Designing a minibinder for an ArsR family transcriptional regulator

The site on this ArsR family transcriptional regulator from Eubacteriales poses a mixed chemical problem. Its helices display phenylalanines and leucines with charged residues close by, so a binder has to cover a greasy surface while leaving the surrounding charges access to water or a partner. All structures and binding changes described here are computational predictions, not experimental observations.

The target sequence is MNSLHTKEIKIFKALGDENRIKILEILKDGEKCACKLLEELQISQSTLSHHMKILCDSGIVFGRKEGKWMHYSIIESSFDSVFDLLSDFAASAKLNADNSCDCEK

The starting minibinder, with 89 residues in three helices, is SSAKTQKKIRKIFRKFLLRDYGKAVKKNQKEYKEALANSDDDEAFLKFDVKFNIKNLKDKLKKLVEKIKDKDPELAEAIEELVEAFEAA

Here is the predicted structure of the unmutated complex.
């Protein structure tokens, strides 16, 4: 599974869930303990663990253990490759549109 | 554009993904769930998400240009160029 864009696909899948978006909203202000996330989301610990595994595997979130609790923070730079992908797609689409005009003759 | 301007654009995109993307997914839930359910074809799923992101980001960027045009014209110009590229896509 050495897809050229495996990381970006994981990021998109990670962002496709309402609970994971809410988690990121809570984390936007800095690192939070899993206990804080549980309190704000009112979900089970097993449900939170599932979501955090997906977010961490995508590279969006960094987790560290401190005592018995995990602490999570956003790696905002993880989104930069997604932006580069969008930019590259747009540049390629523009080239194809220009070639289309050339092909008219 | 300058390295400083590119850093600002990347920061704008990070905020878009953290603050606005989830709202767009929820608003278009049926379409997005269908794409996700058929995501065995990585290339097709990627193309859907790229186009989906471009569509929703473009509107945000257009509004932003109008707010910053007088304050940071270099950034506004760079964003306008990006929007033009997105319009072609």
């Amino acid at each position: 599974m050495n897809s050229l864009h495996t990381k970006e696909i994981k990021i998109f899948k990670a962002l496709g869930d309402e609970n994971r978006i809410k988690i990121l909203e809570i984390l936007k202000d800095g690192e939070k303990c899993a206990c804080k996330l549980l309190e704000e989301l009112q979900i089970s610990q097993s449900t939170l663990s599932h979501h955090m595994k997906i977010l961490c595997d995508s590279g969006i979130v960094f987790g560290r253990k401190e005592g018995k609790w995990m602490h999570y923070s956003i790696i905002e730079s993880s989104f930069d490759s997604v932006f580069d992908l969008l930019s590259d797609f747009a540049a390629s689409a523009k080239l194809n549109a220009d070639n289309s005009c050339d092909c008219e003759k | 554009s300058s390295a400083k301007t590119q850093k600002k654009i990347r920061k704008i995109f990070r905020k878009f993904l953290l603050r606005d993307y989830g709202k767009a997914v929820k608003k278009n839930q049926k379409e997005y769930k269908e794409a996700l359910a058929n995501s065995d074809d990585d290339e097709a799923f990627l193309k859907f998400d790229v186009k989906f992101n471009i569509k929703n980001l473009k509107d945000k960027l257009k509004k932003l240009v109008e707010k910053i045009k007088d304050k940071d014209p270099e950034l506004a110009e760079a964003i306008e160029e990006l929007v033009e590229a997105f319009e072609a896509a």

Binder helix 1 lies across target F79, V82 and F83 and pairs two arginines with target D80 and D84. Helix 2 covers target I9, F12, L85, L86 and F89, while helix 3 reaches target F83, L86 and A90. Each variant is built on the current lead, the best design so far, and compared with it. Residues belong to the binder unless marked as the target's.

The first mutation is L17M, and predicted affinity is higher. In helix 1, leucine touches target L15, F79 and V82, whereas methionine rests against target F79 alone. The contacts do not explain the gain, though a flexible, unbranched chain may fit with less strain. This variant becomes the current lead.

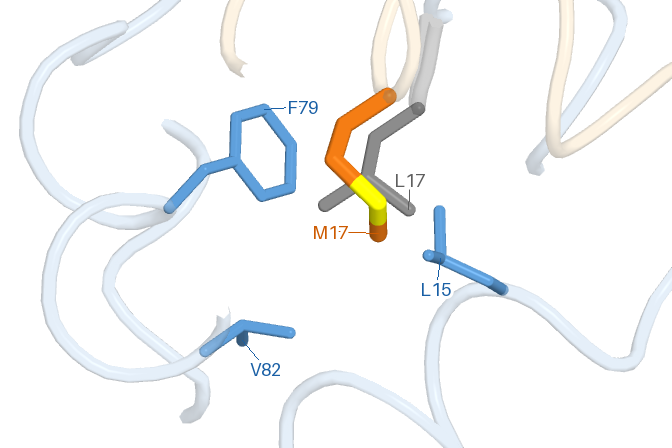
L17M beside target L15, F79 and V82, with the old side chain gray, the new one orange and target residues blue. Dashes in these pictures mark polar contacts in a single prediction; the discussion ignores those that don't recur across predictions.

With L18K+L36Y, computed binding goes down sharply. Both positions are in helix 1, where L18 nestles against target I74, E76 and F79, and L36 only grazes target K13 and G16. The variant cannot be placed reliably on the target. Putting a charge into the nonpolar contact at position 18 is a plausible cause, but the two mutations are not separated.

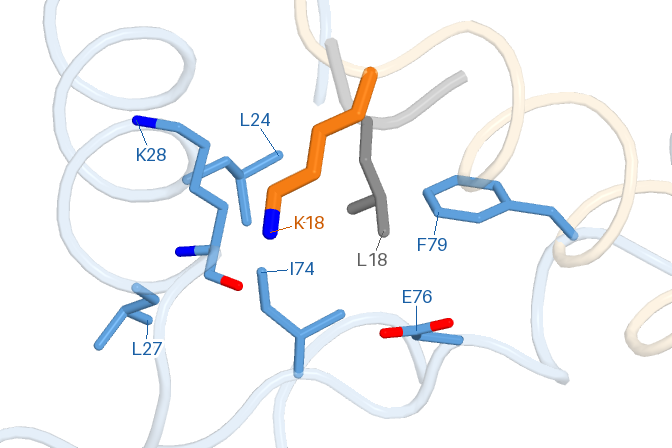
L18K laid onto the earlier design's pose, near target I74, E76 and F79.

R10N+A85M is predicted to be very damaging. R10 in helix 1 forms a salt bridge with target D84, and A85 in helix 3 just reaches target A90. No dependable binding mode emerges for the variant. Asparagine is neutral and cannot keep the salt bridge, while methionine needs more room than alanine, so either could contribute.

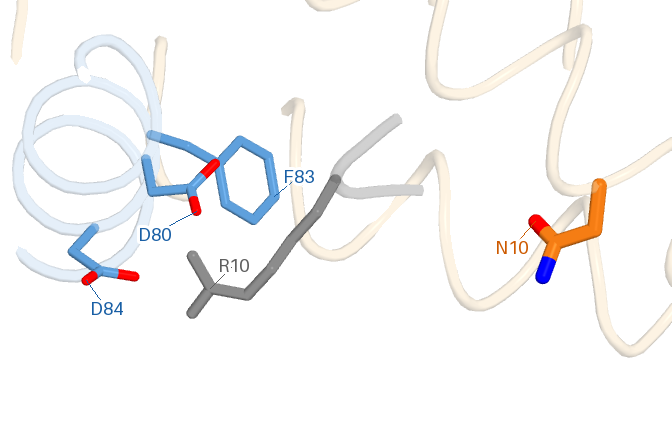
R10N laid onto the earlier design's pose, beside target D80, F83 and D84.

V50S+I54W scores far below the current lead. These helix 2 residues both cover target L86 and F89, with V50 also touching target L85. The new contacts are uncertain, but serine probably gives up nonpolar coverage and tryptophan may crowd the same patch.

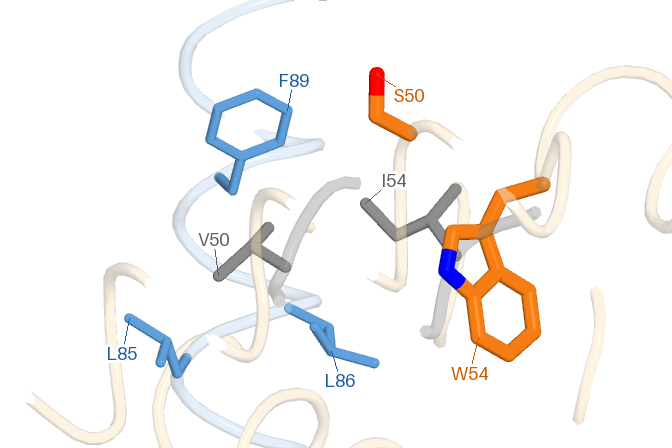
V50S+I54W laid onto the earlier design's pose, with target L85, L86 and F89.

For I9R, predicted affinity is much lower. The binder's I9, in helix 1, leans on target F83, and with arginine there the complex has no well-defined arrangement. This single mutation suggests that a compact hydrocarbon suits the spot better than a long, charged chain.

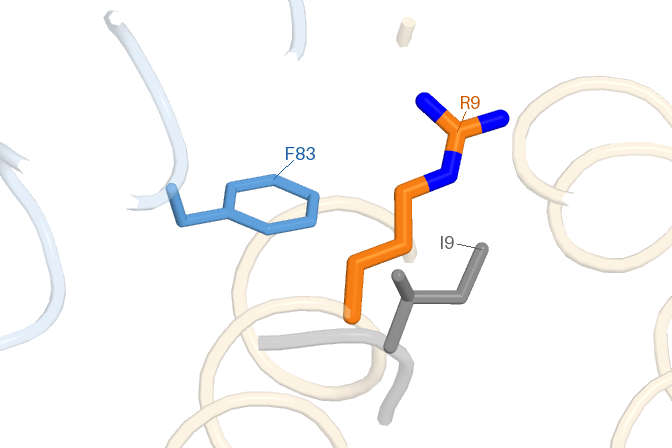
I9R next to target F83.

D42W+D49Y is expected to hurt a great deal. In helix 2, D42 touches target I9 and forms a salt bridge with target K13, and tryptophan trades both for contact with target H5. Tyrosine at position 49 keeps target F12 and adds target L86. Nearby, F45 loses target K13, and L46 loses target H5 and I9. Together, the large rings seem to disturb how this helix sits.

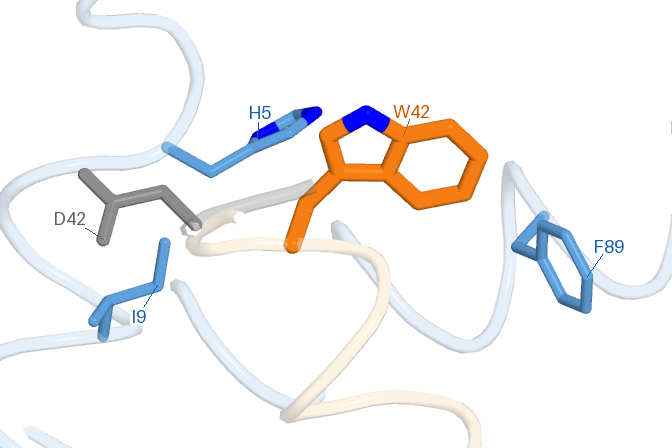
D42W with the old binder laid onto the new pose, near target H5, I9 and F89.

Computed binding goes down with G22V+N53Y. Valine in helix 1 firms up a faint contact with target I21, and tyrosine in helix 2 touches target L86 as asparagine does. K26 gains a salt bridge with target E25, but V50 loses target L85 and I54 loses target L86 and F89. The lost hydrophobic packing may outweigh the additions.

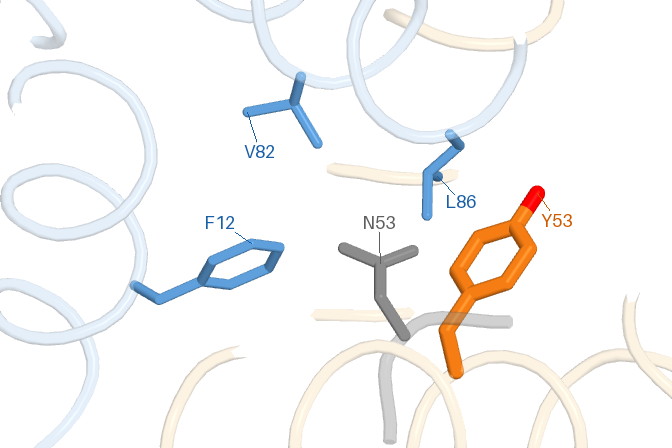
N53Y among target F12, V82 and L86.

R14V+Y32I gives far lower predicted affinity. In helix 1, R14 lies against target E76 and S77 and pairs with target D80, while Y32 touches target G16 and hydrogen-bonds to the backbone of target F12. Neither new side chain can make such polar interactions, and the variant's placement is unresolved. This pair alone cannot tell us which loss matters.

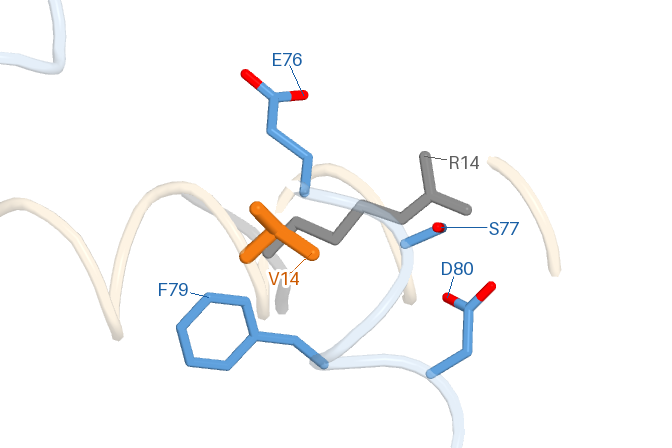
R14V near target E76, S77, F79 and D80.

L46T+I54V is predicted to be severely damaging. L46 spans target H5, I9, F12 and L85, and I54 covers target L86 and F89. There is no trustworthy model of the new contacts, but shrinking both helix 2 side chains, and making one polar, probably leaves this surface poorly filled.

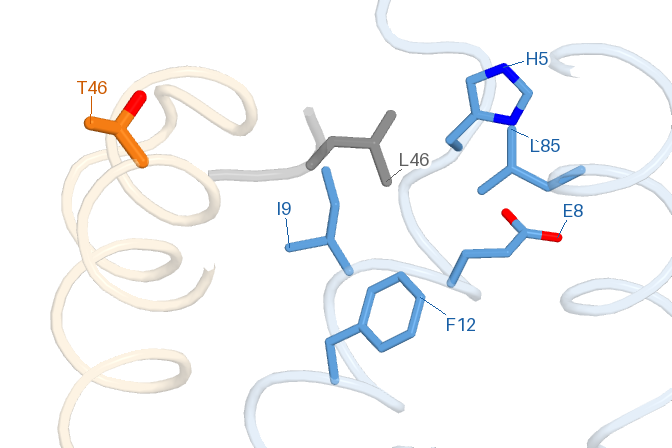
L46T laid onto the earlier design's pose, with target H5, I9, F12 and L85.

D49Q+A89V is predicted to be advantageous. Glutamine in helix 2 keeps the contact with target F12, and valine at the binder's C terminus keeps target F89 and A90. A88 picks up target A93, while I54 loses target F89. Removing a charge beside an aromatic ring could help, as could adding nonpolar bulk at the terminus. Both mutations join L17M in the current lead.

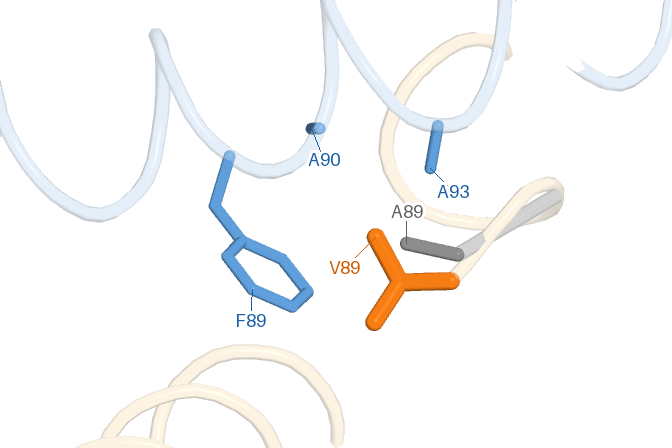
A89V beside target F89, A90 and A93.

R10K leaves predicted affinity about the same. Lysine preserves arginine's contact with target D80 and its salt bridge with target D84, and also touches target F83. Either positive side chain appears to serve, and the current lead keeps arginine.

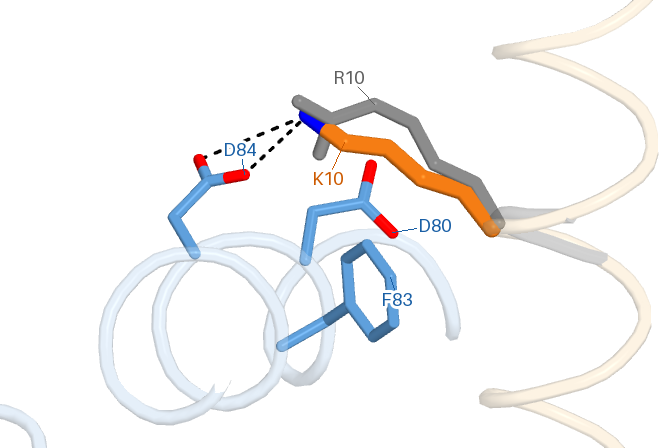
R10K with target D80, F83 and D84.

With F13L, computed binding goes down steeply. F13 reaches from helix 1 to target F79, V82, F83 and L86, but leucine retains only target F83. I9 and L82 also lose target F83, although M17 gains it. The broad aromatic ring apparently fills this hydrophobic cluster and supports neighboring contacts in a way leucine cannot.

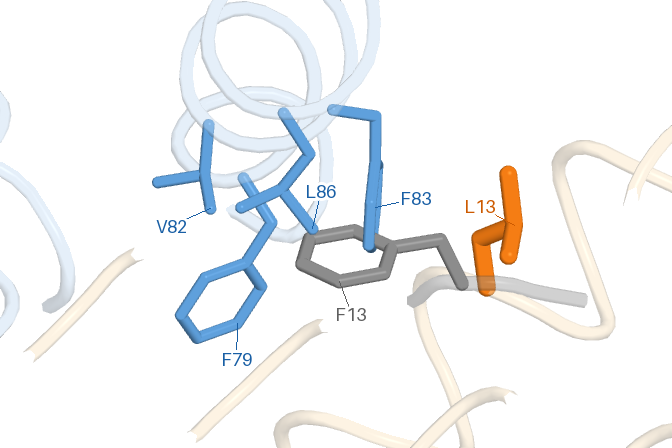
F13L among target F79, V82, F83 and L86.

R19E is predicted to be tolerated, with little change. Arginine in helix 1 only brushes target K28, and glutamate makes fuller contact. Despite the opposite charges, no salt bridge appears, and the mutation is not carried forward.

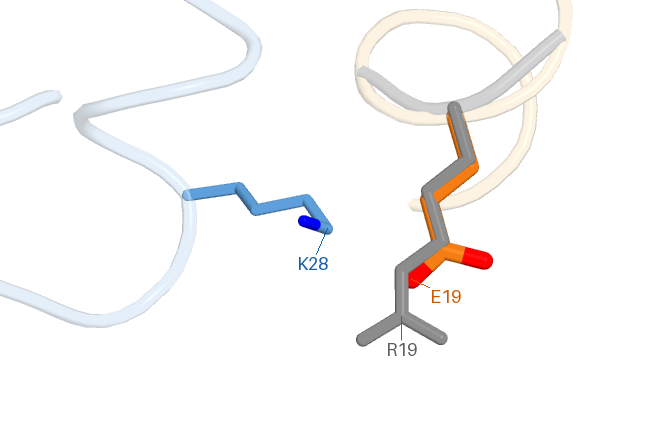
R19E next to target K28.

K7R+K47R scores about level with the current lead and is not kept. Neither position 7 in helix 1 nor position 47 in helix 2 touches the target consistently, before or after, and both mutations preserve charge.

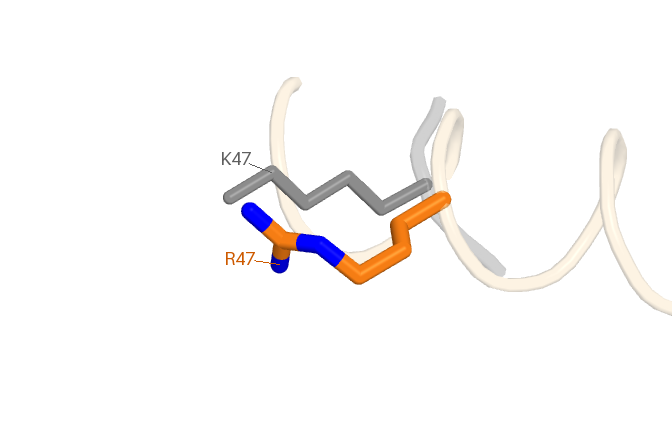
K47R, with no target residue close enough to draw.

For K7R alone, computed binding is essentially unchanged. Neither side chain holds a lasting contact with the target, which fits the outcome, and lysine stays.

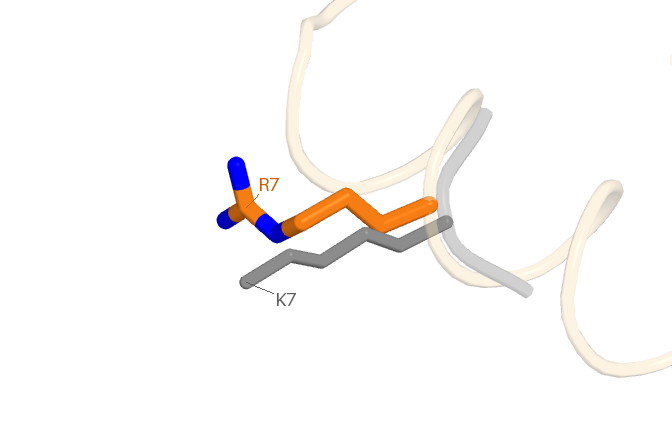
K7R, with no target residue within drawing range.

R14I+R19K is expected neither to help nor to hurt. Isoleucine gives up target S77 and the salt bridge with target D80, keeps target E76 and adds target F79. Lysine at position 19 settles against target K28. R10 now pairs with target D80, which may compensate for the missing arginine. The current lead stands.

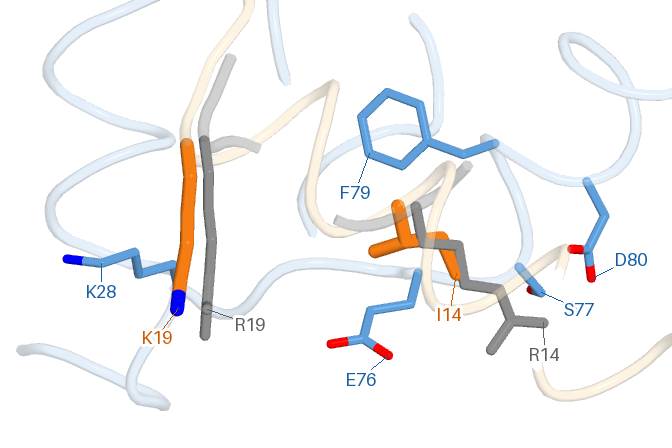
R14I+R19K near target K28, E76, S77, F79 and D80.

Predicted affinity is far lower for L18Y+G22L. Tyrosine keeps target E76 and F79, hydrogen-bonds to the former, and exchanges target I74 for target K28. Leucine meets target L24, where glycine only skims target I21. K26 and Y32 gain interactions too, so the contacts do not readily explain the drop. The added bulk may strain the fit of helix 1.

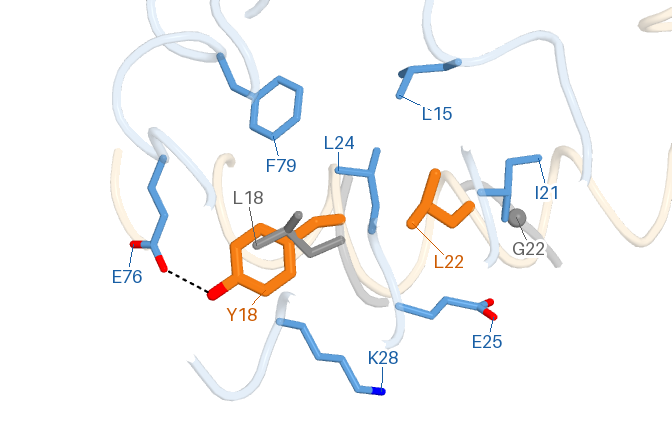
L18Y+G22L with target residues including I21, L24, K28, E76 and F79.

R14E is predicted to be tolerated, with no real gain, and is not adopted. Glutamate loses target E76 and the salt bridge with target D80, and hardly reaches target S77 and F79. Since even charge reversal costs so little, that salt bridge seems dispensable. This casts suspicion on Y32I in the earlier R14V+Y32I variant, although neither of those mutations is tested alone.

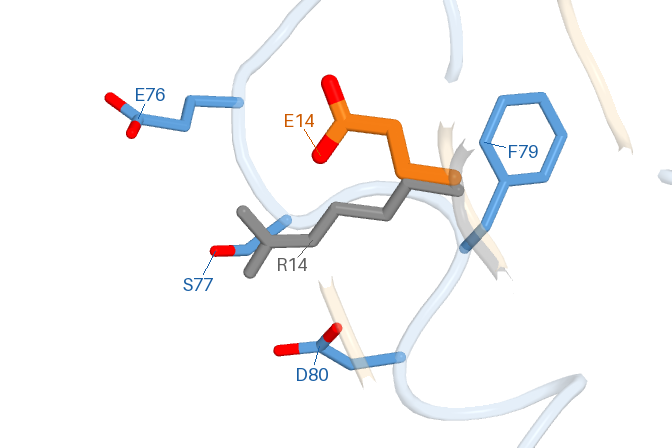
R14E beside target E76, S77, F79 and D80.

The best design overall is L17M+D49Q+A89V, with predicted affinity far higher than that of the starting minibinder. Its sequence is SSAKTQKKIRKIFRKFMLRDYGKAVKKNQKEYKEALANSDDDEAFLKFQVKFNIKNLKDKLKKLVEKIKDKDPELAEAIEELVEAFEAV

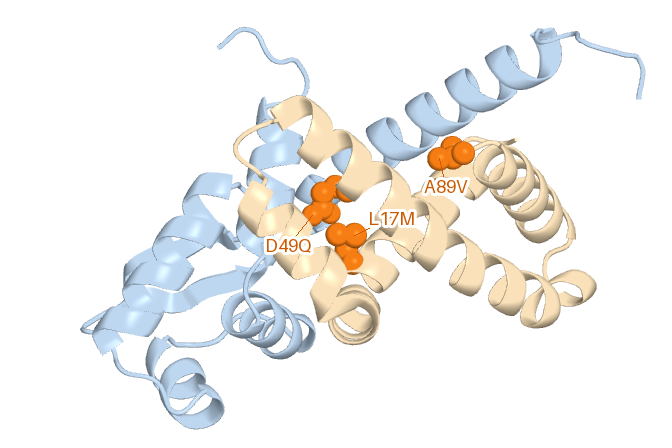
The final complex, with the target pale blue, the binder pale orange and the side chains of M17, Q49 and V89 as orange spheres.

For this target, the predictions favor closely fitted nonpolar side chains over the surface formed by target F79, V82, F83 and L86. The clearest evidence supports an aromatic ring at binder position 13, isoleucine over arginine at 9, and methionine over leucine at 17. Paired mutations suggest, less directly, keeping medium-sized aliphatic residues at 18, 46, 50 and 54, and tyrosine at 32. They also favor neutral glutamine at 49, against target F12, together with valine at 89, against target F89 and A90.

At the charged margin, the predictions accept arginine or lysine at position 10 opposite target D84, and either charge at 14 and 19. They disfavor shrinking the central hydrophobic residues or making them polar, and they disfavor the combinations that introduce large rings at 18, 42, 49, 53 or 54, even where those rings add contacts.